The target was phage P2 GpU from Desulfovibrionaceae.

Target sequence: MMYQGVLGTFFFTVTDAEVATFRDLKQQREIQFAEHKCVSGLPKVQHTGRNLDTLSLTAQLFPLTPLALTVDMRIDALRELAVLGEEVPLVLGLTYYGLYVLKSVEVQHRIFHNGVTMSAEIALNLTEYN

Starting minibinder sequence: HNLSDEEYYDELRQWVIKQFRIMKSNLQVVVKELKKEVKETGDKRKKKSAKIFEKDIKLLKKYIKAWKA

The predicted pose of the binder on its target:
């Protein structure tokens, strides 16, 4: 089964040259509490809000045909999105995750042939935008 | 069962078109749900997201048309 999604205008899908999938989705939500000390007994806590969510996932990019040379273009698109720092919506499958900023793009397990990236794994780290 | 190069490319093309159609359909569902929530709550963030996804739907329609040719 093909795993599909959209980060802004970046499609996790098939192009004429490559398949993009994702794995290892991790979503973290941290809740804020204030602690009040008591003279006798355990401290009491008060719910004060939450931190912005963080989300990480690994994109897997590989070509459909031996003549596909678009993996580098897809990596550049992700880097450009991160450099711009604009908030963008995220959907994975049918699930809307909200607006996120792409904080980092880490290229892993890059396989080269004649100076061209044939495949790569891309670690993406996102922070909720408010 | 070996396919000719022409038959193989046609099968790949049809498979790619199918993937674009699935993504378009998923985004259409998400946009419908976001617009409903915007109507009920006035959520500006969901309104922005729906607008961006509508642009994505237009792009996917364009890609599907291009790949059919």

Every structure and binding effect described here was predicted computationally, not measured.

Trial 1 changed binder methionine 23 to isoleucine, arginine 45 to phenylalanine and phenylalanine 53 to tryptophan. Predicted binding was far weaker than for the starting design. Met23 had rested against target Gln4, Val6, Phe11 and Thr13, Arg45 had hydrogen-bonded to target Tyr129, and Phe53 had covered target Val6, Pro89, Val91 and Tyr96. The variant could not be placed reliably, leaving the cause unresolved.

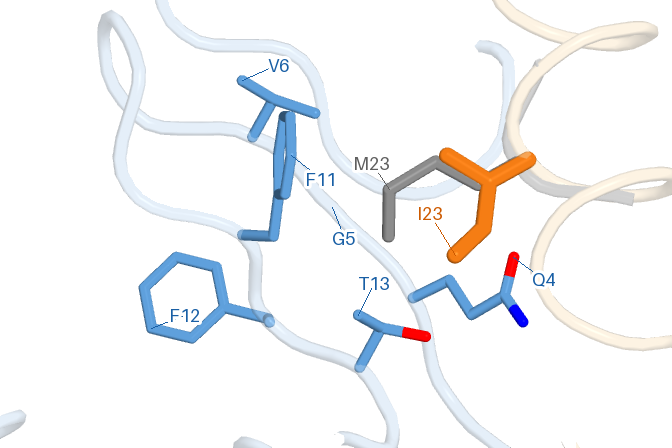
Methionine 23 to isoleucine is overlaid on the earlier pose, with the old side chain gray, the new one orange and target residues, including Gln4 and Phe11, blue. These views use one predicted model apiece and draw its polar contacts as dashes; the discussion ignores those that don't recur across predictions.

Trial 2 combined glutamine 19 to histidine, lysine 46 to glycine and phenylalanine 53 to arginine, and was predicted to bind far worse. Gln19 had hydrogen-bonded to target Gln4, and Lys46 had touched target Tyr96. No dependable complex emerged, possibly because arginine brought charge to the hydrophobic patch beneath Phe53.

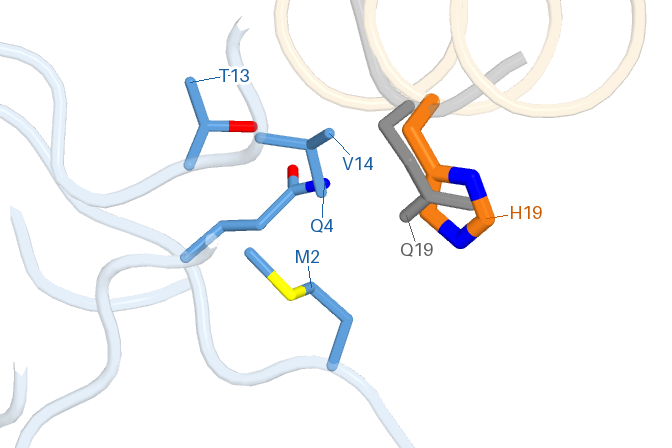
Glutamine 19 to histidine is overlaid on the earlier pose near target Gln4 and Val14.

Trial 3 changed isoleucine 52 to tyrosine, phenylalanine 53 to threonine and tryptophan 67 to asparagine. The variant was expected to be a weaker binder. It sat differently: residue 52 moved from target Gly8 and Pro89 to Tyr96, Tyr97 and Gly98, Thr53 made no lasting contact, and Asn67 met target Phe11. A hydrophobic anchor may have been lost at position 53.

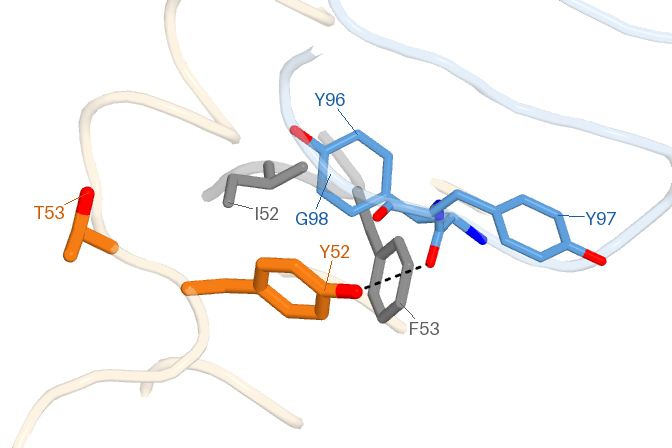
Isoleucine 52 to tyrosine and phenylalanine 53 to threonine appear near target Tyr96 and Tyr97, with the old binder overlaid on the new pose.

Trial 4 paired lysine 58 to proline with tryptophan 67 to tyrosine. Predicted binding was far stronger. Whereas Trp67 had touched target Asp16, Tyr67 lay along the target loop of Leu64, Thr65 and Pro66 and hydrogen-bonded to its Pro63 backbone. In the binder's first helix, Asp5 gained hydrogen bonds to target His113 and Asn114, although Trp15 and Gln19 lost some contacts. Residue 58 had no persistent contact before or after, but proline can bend a helix, so either substitution could have contributed. This variant became the current lead.

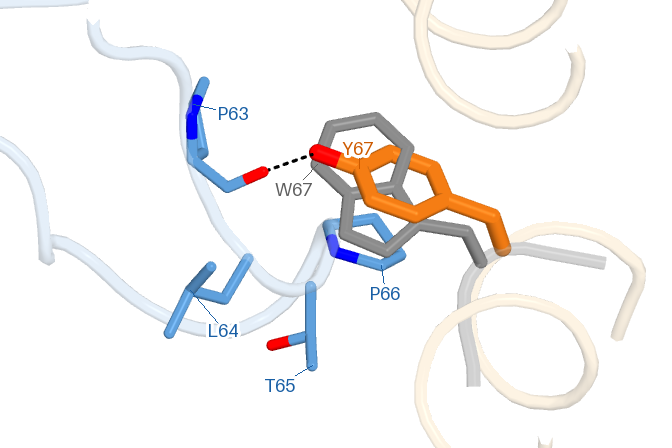
Tryptophan 67 to tyrosine appears beside target Pro63 through Pro66, with the old binder overlaid on the new pose.

In trial 5, methionine 23 to phenylalanine, arginine 45 to isoleucine and aspartate 56 to histidine were together predicted to be severely damaging. Met23 and Asp56 had both touched target Phe11, and Arg45 had hydrogen-bonded to target Asn130. Two added rings might have crowded Phe11, but there was no reliable structure to confirm this.

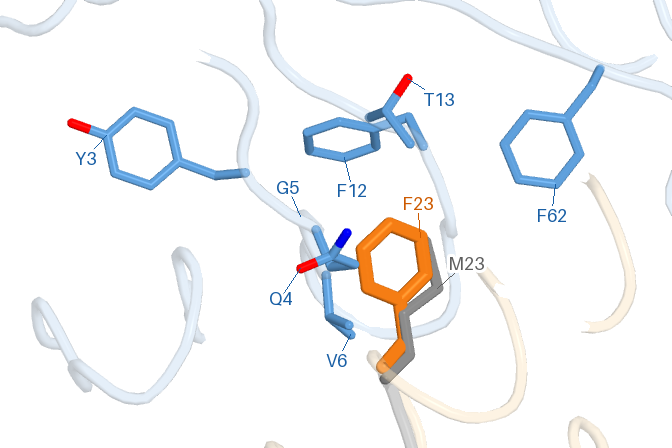
Methionine 23 to phenylalanine is overlaid on the earlier pose near target Val6, Phe12 and Phe62.

Trial 6 changed tyrosine 8 to threonine, asparagine 26 to leucine and serine 49 to valine. The variant was predicted to bind far worse, and its placement was uncertain. Tyr8 had contacted target His113 and Met118, while Asn26 and Ser49 had hydrogen-bonded to target Gly93 and Tyr96, respectively. Leucine and valine side chains cannot form such bonds, which may have contributed.

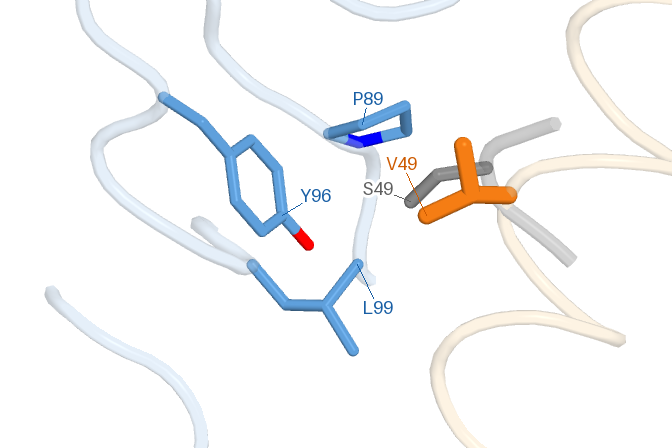
Serine 49 to valine is shown with target Pro89, Tyr96 and Leu99.

Trial 7 introduced tyrosine 9 to glutamine and serine 49 to isoleucine. Predicted binding was much weaker, with no well-defined complex. Tyr9 had leaned against target His113 and Met118. As in trial 6, a branched side chain may have fitted poorly beside target Pro89 and Tyr96, although both trials also removed a tyrosine.

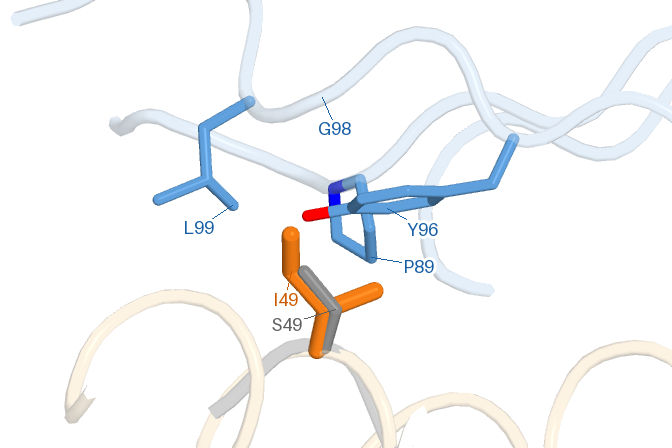
Serine 49 to isoleucine is overlaid on the earlier pose near target Pro89 and Tyr96.

Trial 8 combined aspartate 5 to leucine, phenylalanine 20 to glutamate and isoleucine 22 to tyrosine. The result was expected to be a far weaker binder. The substitutions removed Asp5's hydrogen-bonding group, put charge where Phe20 had met the nonpolar target residues Phe62 and Leu64, and added bulk beside target Gln4. With no trustworthy structure, any of these could have been responsible.

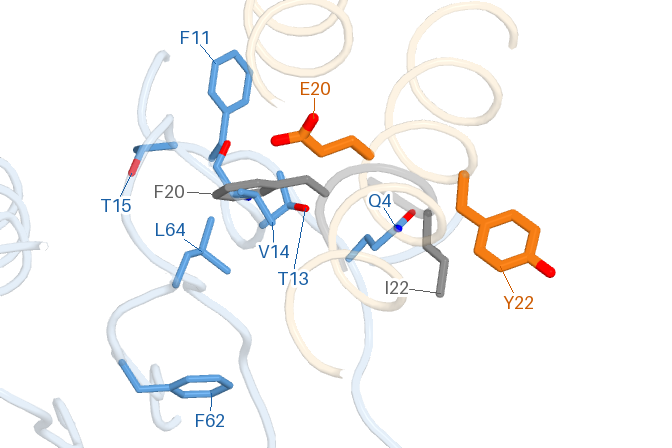
Phenylalanine 20 to glutamate and isoleucine 22 to tyrosine are shown with target Gln4, Phe62 and Leu64.

Trial 9 changed aspartate 56 to alanine, alanine 66 to glutamate and tyrosine 67 to tryptophan. The variant was predicted to bind better. Ala56 kept the contact with target Phe11 and, like binder Leu59, reached target Thr9, suggesting that a small, uncharged residue allowed a closer fit. Residue 66 still touched target Thr65. Trp67 spanned target Pro63 through Pro66, with the backbone hydrogen bond shifting from Pro63 to Leu64. The effects were not separated, and all three substitutions entered the current lead.

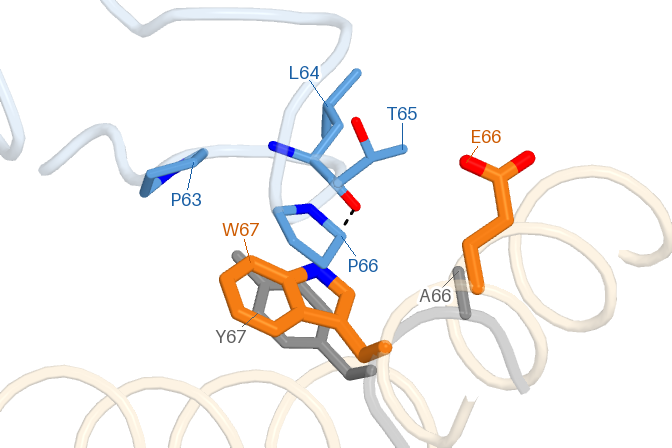
Tyrosine 67 to tryptophan and alanine 66 to glutamate are shown with target Pro63 through Pro66.

In trial 10, tryptophan 15 to phenylalanine, methionine 23 to alanine and tryptophan 67 to leucine were jointly predicted to be damaging. Phe15 lost target Thr13, Ala23 kept target Gln4 but lost Phe11, Phe12 and Phe62, and Leu67 retained only target Leu64, without a hydrogen bond. The smaller side chains probably left the interface underfilled.

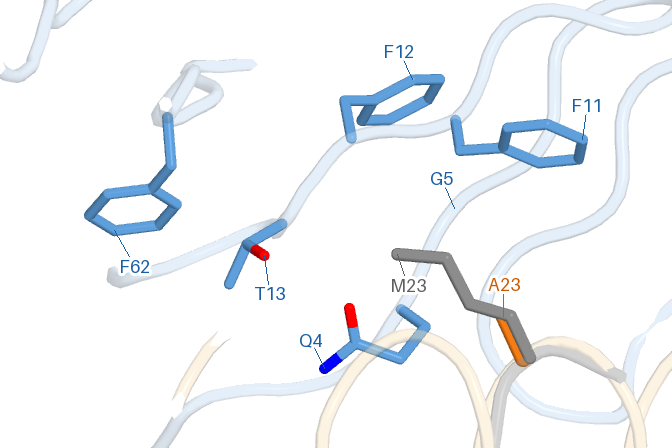
Methionine 23 to alanine is shown with target Gln4, Phe11, Phe12 and Phe62.

Trial 11 changed asparagine 26 to valine, isoleucine 52 to serine and tryptophan 67 to tyrosine. Predicted binding was far weaker. Val26 lost the hydrogen bond to the target Gly93 backbone, and Ser52 no longer reached target Gly8. Tyr67 made the same contacts as in trial 4, making the other two substitutions the likelier causes.

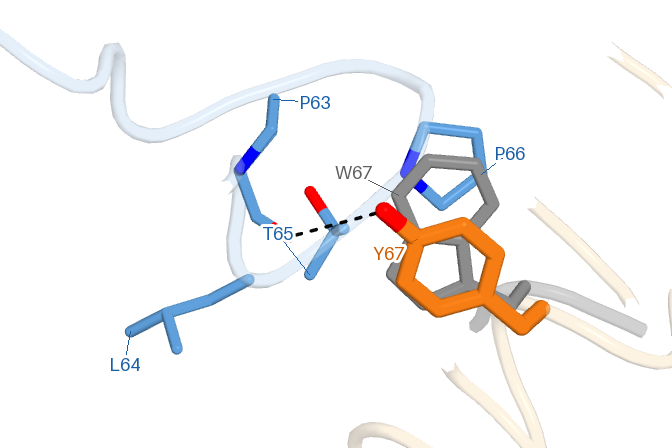
Tryptophan 67 to tyrosine is shown with target Pro63 through Pro66.

In trial 12, lysine 46 to leucine, phenylalanine 53 to leucine and leucine 60 to phenylalanine were predicted to be tolerated, with no clear gain, and were not retained. Leu46 still touched target Tyr96. Leu53 held only target Pro89 and Val91, while Phe60 picked up target Val6, perhaps compensating for the smaller residue at 53.

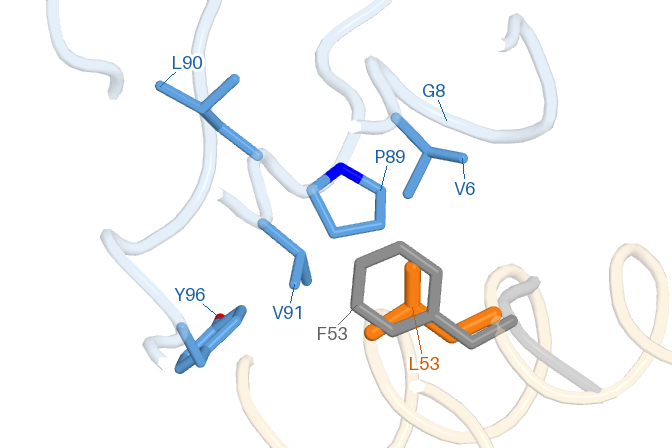
Phenylalanine 53 to leucine is shown with target Val6, Pro89, Val91 and Tyr96.

Trial 13 paired lysine 48 to valine with alanine 56 to leucine. The variant was predicted to bind far worse and had no credible placement. Valine could not preserve Lys48's salt bridge with target Glu87, and leucine may have been too large beside target Thr9 and Phe11.

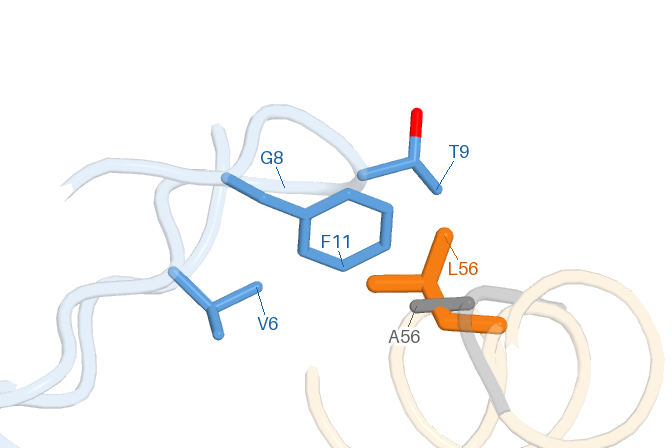
Alanine 56 to leucine is overlaid on the earlier pose near target Thr9 and Phe11.

Trial 14 introduced phenylalanine 53 to aspartate and glutamate 66 to glycine. A much weaker binder was expected, and the bound arrangement was unresolved. As in trial 2, charge probably suited the target patch around Val91 poorly. Glycine may also have loosened the binder helix beside target Thr65.

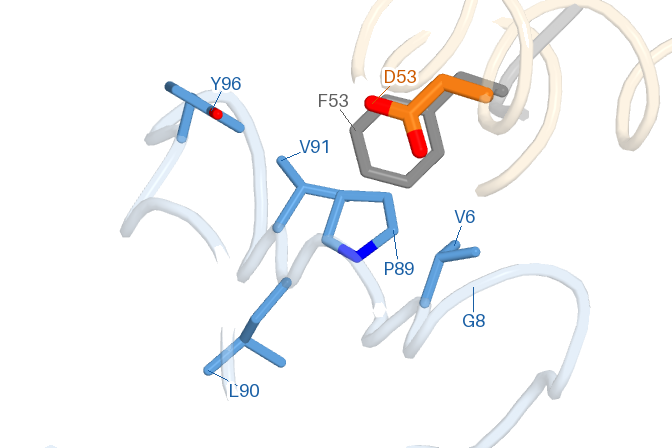
Phenylalanine 53 to aspartate is overlaid on the earlier pose near target Val6, Pro89 and Val91.

Trial 15 changed aspartate 5 to asparagine and valine 16 to alanine, leaving predicted binding about the same. Asn5 kept the hydrogen bonds to target His113 and Asn114, suggesting that charge was unnecessary there, and Ala16 still touched target Phe62. Neither substitution was carried forward.

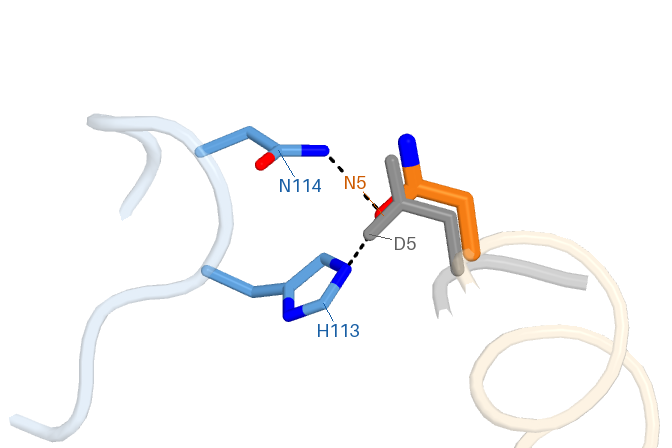
Aspartate 5 to asparagine is shown with target His113 and Asn114.

In trial 16, isoleucine 22 to arginine and arginine 45 to serine were predicted to be roughly neutral. Arg22 maintained contact with target Gln4. Ser45 kept target Leu99 but lost the backbone hydrogen bonds to target Tyr129 and Asn130, which therefore appeared dispensable. The current lead was unchanged.

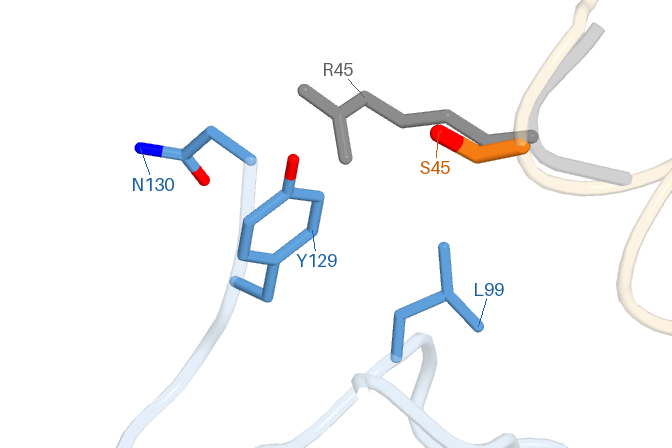
Arginine 45 to serine is shown with target Leu99, Tyr129 and Asn130.

The best design came from trial 9 and was predicted to bind far better than the start, with a confidently modelled interface. It carried aspartate 56 to alanine, lysine 58 to proline and alanine 66 to glutamate, position 67 having returned to tryptophan.

Final sequence: HNLSDEEYYDELRQWVIKQFRIMKSNLQVVVKELKKEVKETGDKRKKKSAKIFEKAIPLLKKYIKEWKA

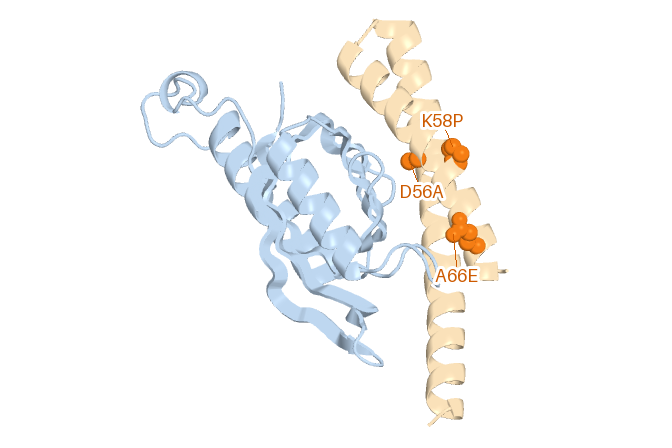
The final complex shows the target in pale blue and the binder in pale orange, with side chains that differ from the start as orange spheres.

Overall, the predictions favored a hydrophobic binder face, with Phe20 and Met23 against target Phe11 and Phe62, and Phe53 on the patch around target Val91. Leucine at 53 was tolerated alongside Phe60. They also favored small Ala56, Pro58 and an aromatic hydrogen-bond donor at 67 along target Pro63 through Pro66. The preferred polar binder residues were aspartate or asparagine at 5, Asn26 and Ser49 for hydrogen bonds, and Lys48 opposite target Glu87. Because substitutions always came in groups, these preferences remained inferences, as did the features to avoid: charge at 20, polar or oversized residues at 53, bulk at 49 or 56, and replacement of Met23 or Ile52.